Scientist: What does the starting design look like, and how does it sit? It is a 67-residue minibinder against an Rrf2 family transcriptional regulator from an unclassified Chloroflexota bacterium.

Target sequence: MQVTTKGRYAMLAVLDIGLHENAGPVSRKDIAARQQLPSDYVEQILVRLRRADIVTSTRGPHGGYRLARAASAISALDVLDAAEEQLEPATCVGDKAGSCSRSGSCASHLLWDELTTRVSEYLRSVTLAMLLERHRLLERGDRPVTFA

Starting binder: SEIEELAKKNPKLRKILKMAEKHGFEPVIFYVEDQIKDTEDPKEKEELKKLYNYLKERQEEEQARNQ

Predicted structure:
């Protein structure tokens, strides 16, 4: 599946903050430049992340964004939820389960409901601390020969 | 085209089209989608919806060529 999601862009922004915040608050402009995203779109992402208590802002000429909580306390699921990413594999699971006309007669509904649950459990188990550590290891380690 | 005419008269639409040229369609489509939700003025909201549909069409055409 090659569908790119809002969650991916939110994760890029959060990881950028986590990687650079030790040098001071991370500016929206620097995030946008490093991630090659429109600055106005990064602002939209940061507003959502701040509302979800994933990042905090500091005002002033040296202001910017920091993680609001320890990276070990922020899950990938938290970030995707803040970005309003829907993880349902079909329209009949999650918040829309009651609106599906087939829910009582569709055996595949149980399959999709279980898949949604397992995906959410996995994403809840992955913390930003784990992702940041993997990122730092990749920067220091050898790259796969077949992988750019 | 209708979007080209609207962009001549609307600096916001021109800015968004330039964003798409620089950064590609996908992040800009998500940006416009949220702008539509946040915009209260019915005329501006309708213009943003036309831009959204235009960008989606261009994205689909680009993806088809790259397959």
């Amino acid at each position: 599946m090659q569908v790119t999601t809002k969650g991916r862009y939110a994760m890029l922004a959060v990881l950028d903050i986590g990687l650079h915040e030790n040098a001071g608050p991370v500016s929206r402009k620097d995030i946008a430049a490093r991630q090659q995203l429109p600055s106005d779109y990064v602002e939209q992402i940061l507003v959502r992340l701040r509302r979800a208590d994933i990042v905090t802002s500091t005002r002033g000429p040296h202001g910017g964004y920091r993680l609001a909580r320890a990276a070990s306390a922020i899950s990938a699921l938290d970030v995707l939820d803040a970005a309003e990413e829907q993880l349902e594999p079909a329209t009949c699971v999650g918040d829309k389960a009651g609106s599906c006309s087939r829910s009582g007669s569709c055996a595949s509904h149980l399959l999709w409901d279980e898949l949604t649950t397992r995906v959410s459990e996995y994403l809840r188990s992955v913390t930003l601390a784990m992702l940041l550590e993997r990122h730092r290891l990749l920067e220091r380690g050898d790259r796969p020969v077949t992988f750019a | 085209s209708e979007i080209e005419e609207l962009a001549k008269k609307n600096p916001k639409l021109r800015k968004i089209l330039k964003m798409a040229e620089k950064h590609g369609f996908e992040p800009v489509i998500f940006y416009v989608e949220d702008q539509i939700k946040d915009t209260e003025d019915p005329k501006e909201k309708e213009e943003l919806k036309k831009l959204y549909n235009y960008l989606k069409e261009r994205q689909e055409e680009e993806q088809a060529r790259n397959q």

Colleague: Every structure and every effect on binding here comes from computation, with no measurement behind it. The binder uses its second and third helices. Its Met19, His23 and Pro27 lie against a target loop made of Gln36, Leu37 and Pro38, while its Phe30 and Tyr31 flank the target's Tyr41. Salt bridges link binder Lys15 to target Asp40, Glu26 to Arg8, Glu33 to Lys6, and Asp34 to Lys6 and Arg48.

Scientist: The first candidate combines H23F and Y31N. His23 hydrogen-bonds to the backbone of target Gln36 and touches Leu37 and Pro38. Tyr31 rests against Asp40, Tyr41 and Gln44. What happens?

Colleague: Computed binding goes down sharply, and no reliable complex emerges. Phenylalanine gives up a hydrogen bond and asparagine gives up a broad ring, so either could be responsible. The starting design remains the baseline.

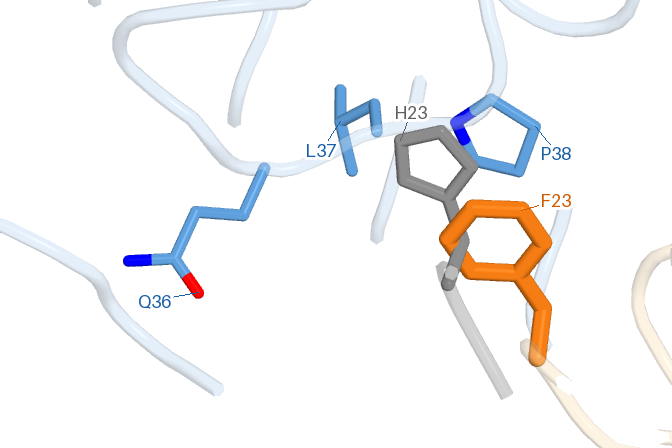
H23F beside target Gln36, Leu37 and Pro38, with the old side chain gray, the new one orange and target residues blue. Here and below, any dashes link polar atoms that lie close in one sampled model; the text counts only contacts that most of the models share.

Scientist: What about E62A? Glu62, in the binder's fourth helix, has no lasting contact with the target.

Colleague: Predicted binding is essentially unchanged, and the substitution is not kept. Ala62 makes no steady contact either, which probably explains it. Elsewhere, binder Lys37 comes near the similarly charged target Arg48.

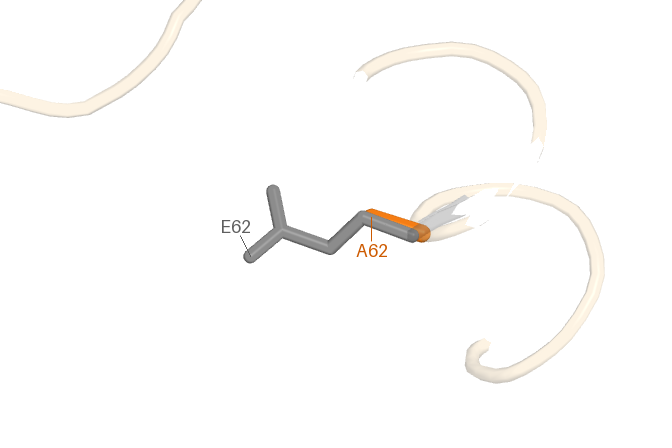
E62A, with no target residue near enough to draw.

Scientist: And E33R, where the third helix has a salt bridge to target Lys6?

Colleague: That is a far poorer predicted binder, with no dependable placement. Reversing the charge presumably turns attraction into repulsion, especially with binder Lys37 already near Lys6.

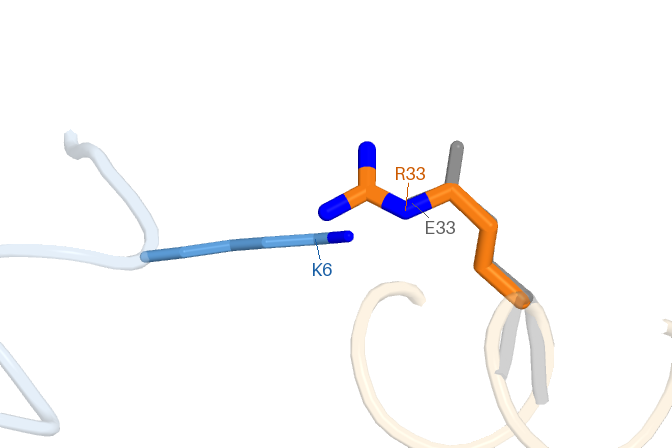
E33R and target Lys6.

Scientist: In the second helix, Lys15 pairs with target Asp40. How does K15L fare?

Colleague: It is expected to reduce affinity greatly, and the binder's position becomes uncertain. Leucine is comfortable in a helix but has no charge to offer an aspartate, which is the likely problem.

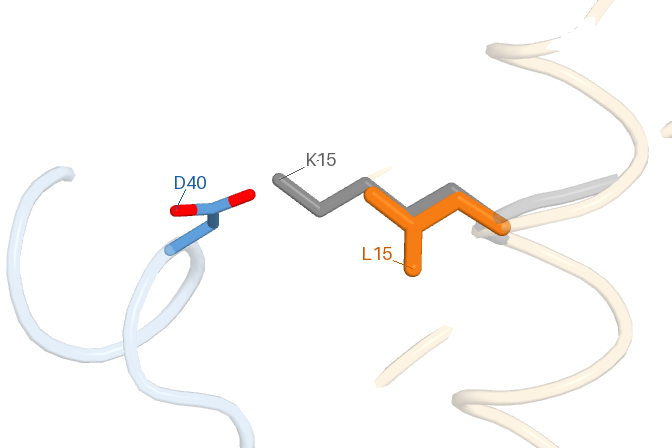
K15L and target Asp40.

Scientist: Suppose that same partner of Asp40 is shortened, with K15A?

Colleague: Computed binding goes down, though less steeply, and again the complex is unresolved. Since a small side chain also loses ground, the missing charge seems a better explanation than leucine's shape alone. Lys15 stays.

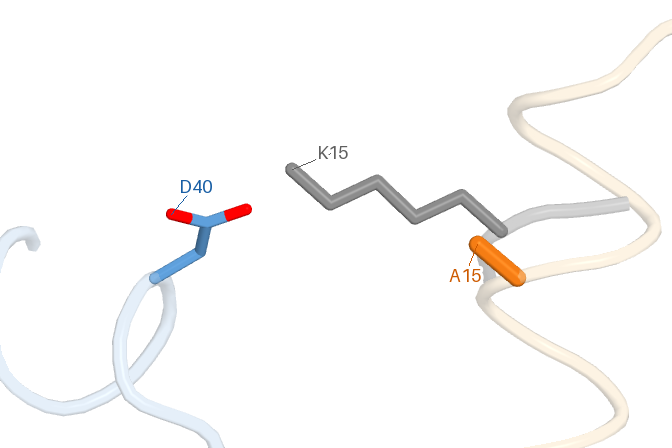
K15A and target Asp40.

Scientist: What does H23F do alone, replacing the histidine that lies on the target loop and hydrogen-bonds to Gln36?

Colleague: It gives a better predicted binder and becomes the baseline. Phe23 lies across Gln36, Leu37 and Pro38 without the hydrogen bond. A larger nonpolar ring plausibly suits the leucine and proline well enough to outweigh that loss. This also points to Y31N as the damaging half of the earlier pair.

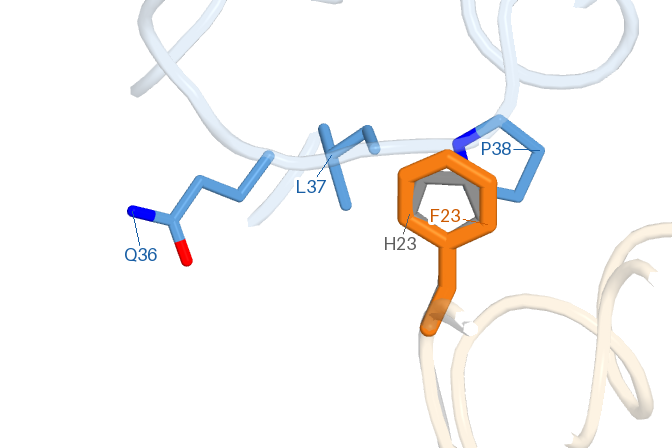
H23F against target Gln36, Leu37 and Pro38.

Scientist: On that baseline, what comes of K15P at the salt bridge with target Asp40?

Colleague: Computed binding falls a long way, and no trustworthy arrangement is found. The charge is gone again, and proline, lacking a backbone amide hydrogen, may also distort the second helix.

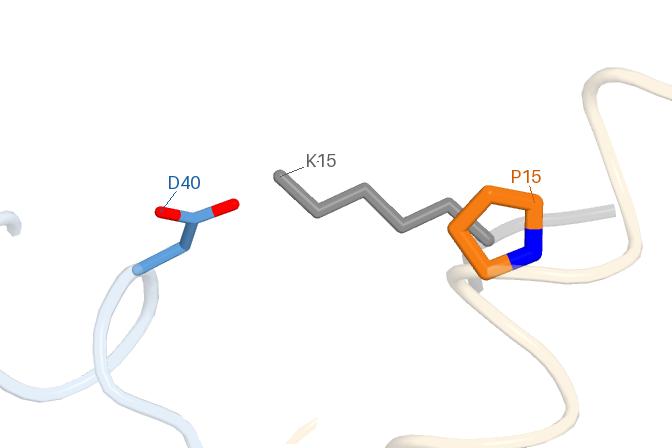
K15P and target Asp40.

Scientist: Next is D34N, in the third helix. Asp34 forms salt bridges with target Lys6 and Arg48 and a hydrogen bond with Gln44.

Colleague: This is a much poorer predicted binder, without a settled position, so Asp34 stays. Asparagine has nearly the same shape and can still hydrogen-bond, which suggests that the negative charge is what this basic patch needs.

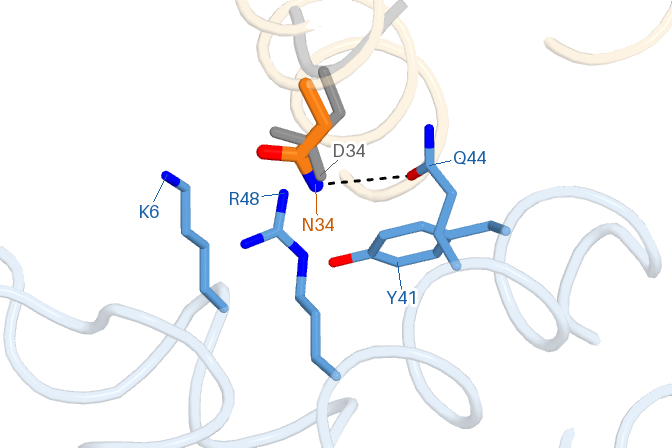
D34N among target Lys6, Tyr41, Gln44 and Arg48.

Scientist: Pro27, early in the third helix, nestles among target Tyr9, Leu37, Pro38 and Tyr41. What does P27V do?

Colleague: It is expected to reduce affinity and is set aside. Val27 keeps Tyr9, Pro38 and Tyr41 but misses Leu37, and binder Glu26 no longer leans on Tyr9. The site appears sensitive to shape, even between small nonpolar residues.

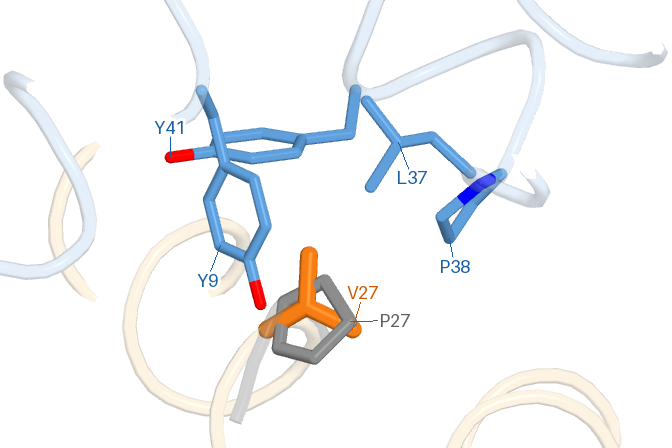
P27V with target Tyr9, Leu37, Pro38 and Tyr41.

Scientist: How does K15L behave with Phe23 present? Lys15 still pairs with target Asp40 in this baseline.

Colleague: Computed binding again drops steeply, leaving the docking uncertain. The new ring on the loop evidently cannot make up for the lost salt bridge.

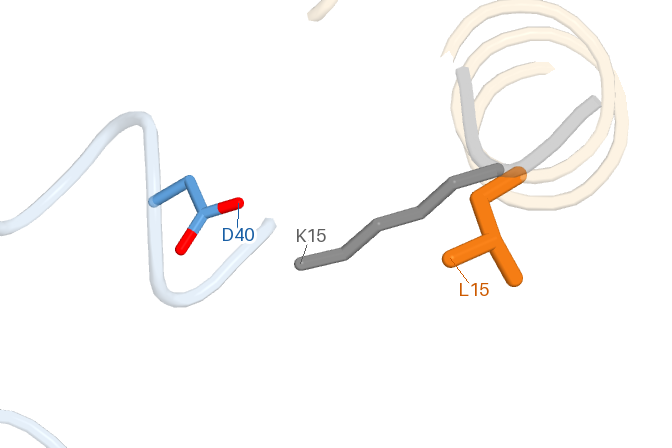
K15L next to target Asp40.

Scientist: Then F23L, exchanging the ring on target Gln36, Leu37 and Pro38 for a branched side chain?

Colleague: A far poorer predicted binder results, with no convincing complex. Being hydrophobic seems insufficient here. Histidine and phenylalanine both offer the loop a flat face, which leucine lacks.

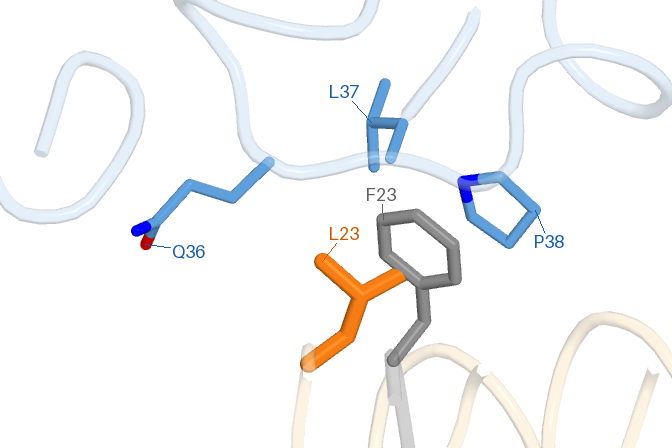
F23L with target Gln36, Leu37 and Pro38.

Scientist: Another candidate pairs F23I with V28A. Phe23 covers that loop, while binder Val28 only grazes target Pro38.

Colleague: Together they are expected to reduce affinity severely, and the binder cannot be placed with confidence. Losing the ring would fit the leucine result, but the smaller Ala28 could also loosen the binder's own core. Neither is kept.

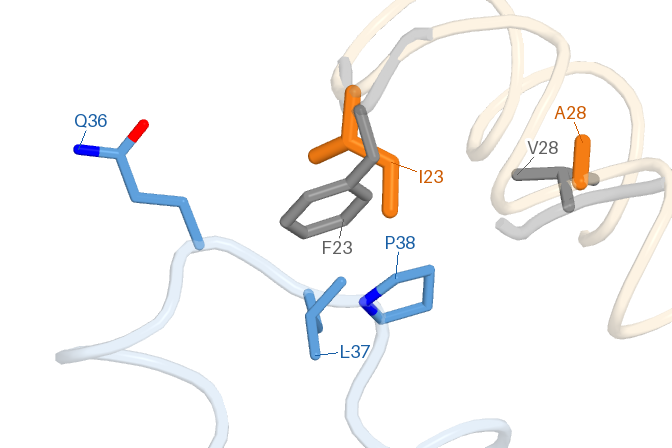
F23I and V28A, with target Gln36, Leu37 and Pro38.

Scientist: What about P27L, at the proline that touches target Tyr9, Leu37, Pro38 and Tyr41?

Colleague: Computed binding goes down, so proline remains. Leu27 reaches the same residues as valine did. Binder Glu26 loses both its hydrogen bond and its packing with Tyr9, and Phe30 loses contact with Tyr41. Leucine may be nudging its neighbors out of place.

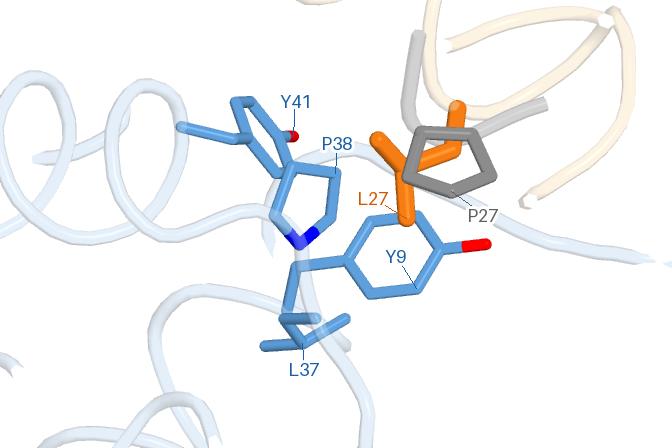
P27L with target Tyr9, Leu37, Pro38 and Tyr41.

Scientist: One turn along, Phe30 sits against target Thr5, Lys6, Tyr9 and Tyr41. What is the effect of F30D?

Colleague: It is expected to enhance affinity greatly, and it becomes the baseline. Asp30 still touches Thr5, Lys6 and Tyr41, and now forms a salt bridge with Lys6 and a hydrogen bond with Tyr41. The ring was apparently covering polar groups that are better served by a charged partner.

The surroundings adjust too. The backbone of binder Tyr31 gains a hydrogen bond to target Gln44, while Asp34 and Gln35 lose theirs. Neither Asp30 nor Pro27 touches Tyr9.

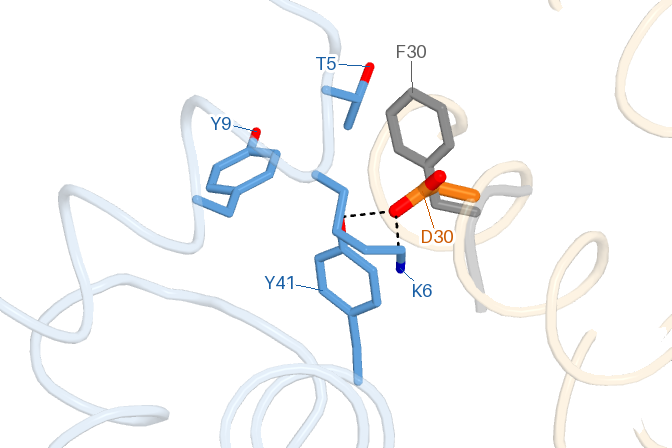
F30D among target Thr5, Lys6, Tyr9 and Tyr41.

Scientist: Pro27 now contacts target Leu37, Pro38 and Tyr41. How does P27F turn out?

Colleague: Computed binding goes down heavily, with no reliable docking. A rigid benzyl group is probably too bulky for the space between the target's loop and its tyrosines.

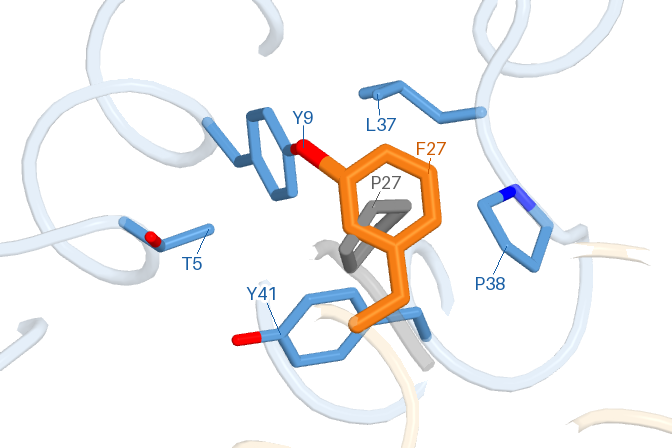
P27F with target Thr5, Tyr9, Leu37, Pro38 and Tyr41.

Scientist: And P27I together with Q35E? The proline has those same contacts, and binder Gln35 just brushes target Gln44.

Colleague: The pair makes a better predicted binder, and both enter the baseline. Ile27 touches Tyr9, Pro38 and Tyr41, and Glu35 hydrogen-bonds to Gln44, although binder Glu26 loses its hydrogen bond to Tyr9.

Isoleucine may fill space beside Tyr9, or glutamate may be the better acceptor for Gln44. Neither appears alone, so the credit cannot be assigned. Valine and leucine touched the same residues and lost ground, albeit with Phe30 present, so those contacts alone do not explain the gain.

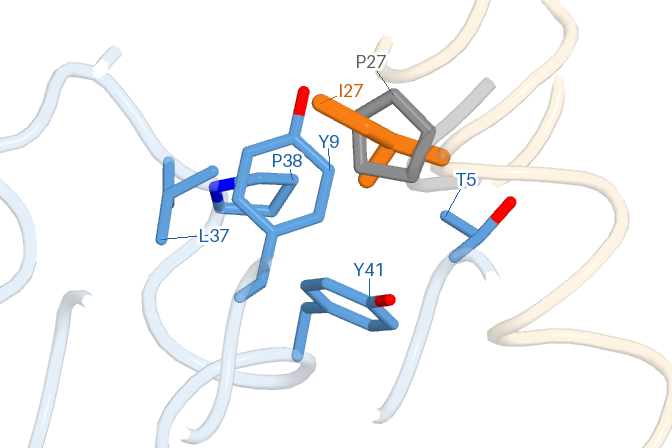
P27I with target Thr5, Tyr9, Leu37, Pro38 and Tyr41.

Scientist: Back at the ring lying over target Gln36, Leu37 and Pro38, what does F23Q give?

Colleague: A much poorer predicted binder, with an ill-defined complex. Glutamine could hydrogen-bond as histidine did, but it is flexible and has no ring, which again suggests that an aromatic face matters. Phe23 stays.

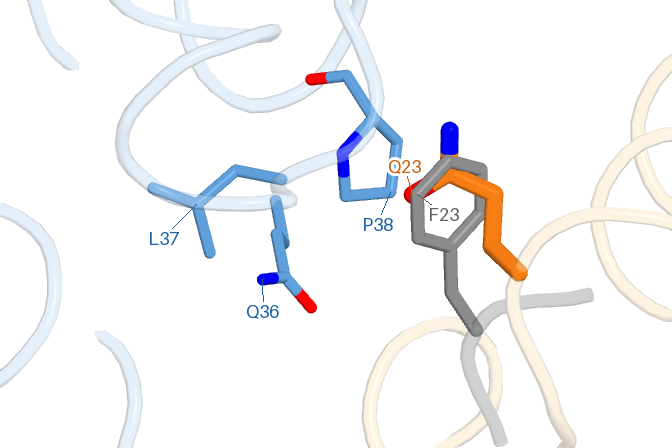
F23Q with target Gln36, Leu37 and Pro38.

Scientist: Ile27 fits against target Tyr9, Pro38 and Tyr41. What follows from I27W?

Colleague: It is expected to reduce affinity drastically, and no credible placement is found. Like phenylalanine, tryptophan probably overfills the site, so Ile27 is retained.

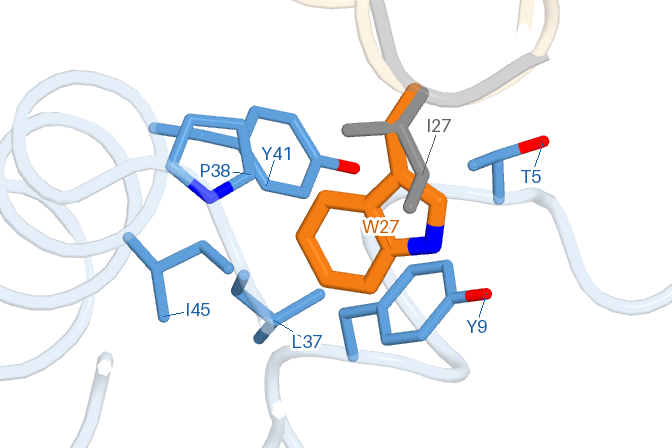
I27W with target Thr5, Tyr9, Leu37, Pro38, Tyr41 and Ile45.

Scientist: And F23Y, adding a hydroxyl to the ring on target Gln36, Leu37 and Pro38?

Colleague: Computed binding holds about level, and the baseline keeps phenylalanine. Tyr23 covers the same loop residues. Its ring seems to do the same job, with no evident benefit from the hydroxyl.

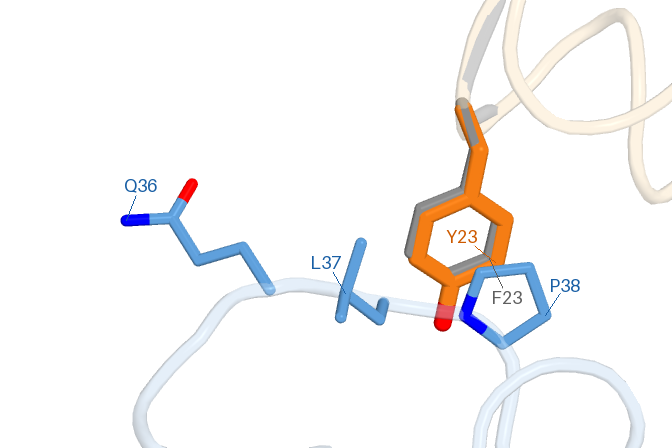
F23Y against target Gln36, Leu37 and Pro38.

Scientist: Which design comes out best overall?

Colleague: The one carrying H23F, P27I, F30D and Q35E. It is a far better predicted binder than the start, and its interface is modelled with confidence.

Final binder: SEIEELAKKNPKLRKILKMAEKFGFEIVIDYVEDEIKDTEDPKEKEELKKLYNYLKERQEEEQARNQ

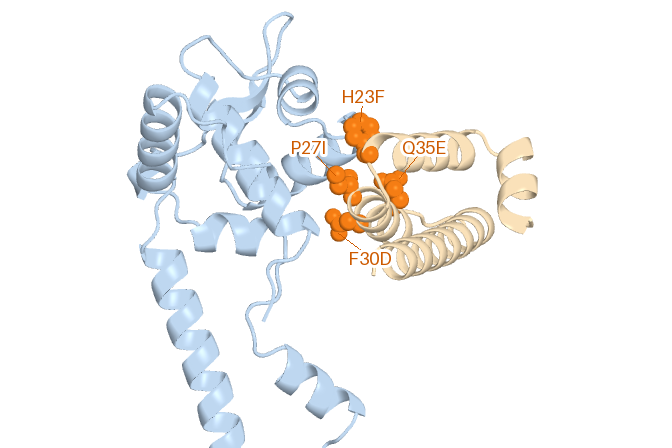
The final complex, with the target pale blue, the binder pale orange and the side chains that differ from the start as orange spheres.

Scientist: So what does this target want from a binder?

Colleague: The predictions favor nonpolar cover for the target's loop, with matched charges around it. Binder position 23 does best with phenylalanine or tyrosine over Gln36, Leu37 and Pro38, and Met19 adds contact with Pro38. Position 27 suits a modest nonpolar residue, either proline or, alongside Asp30 and Glu35, isoleucine. Tyr31, lying against target Asp40, Tyr41 and Gln44, also appears worth keeping.

They also favor acidic residues along the third helix, facing the target's basic patch: Asp30 for Lys6, and Asp34 for Lys6 and Arg48. In the final model, Glu26 pairs with target Arg8 and Glu35 hydrogen-bonds to Gln44. On the second helix, Lys15 supplies the positive partner for Asp40.

What they disfavor is removing the charge at binder position 15 or 34, reversing it at 33, giving up the aromatic ring at 23, or crowding 27 with a large one.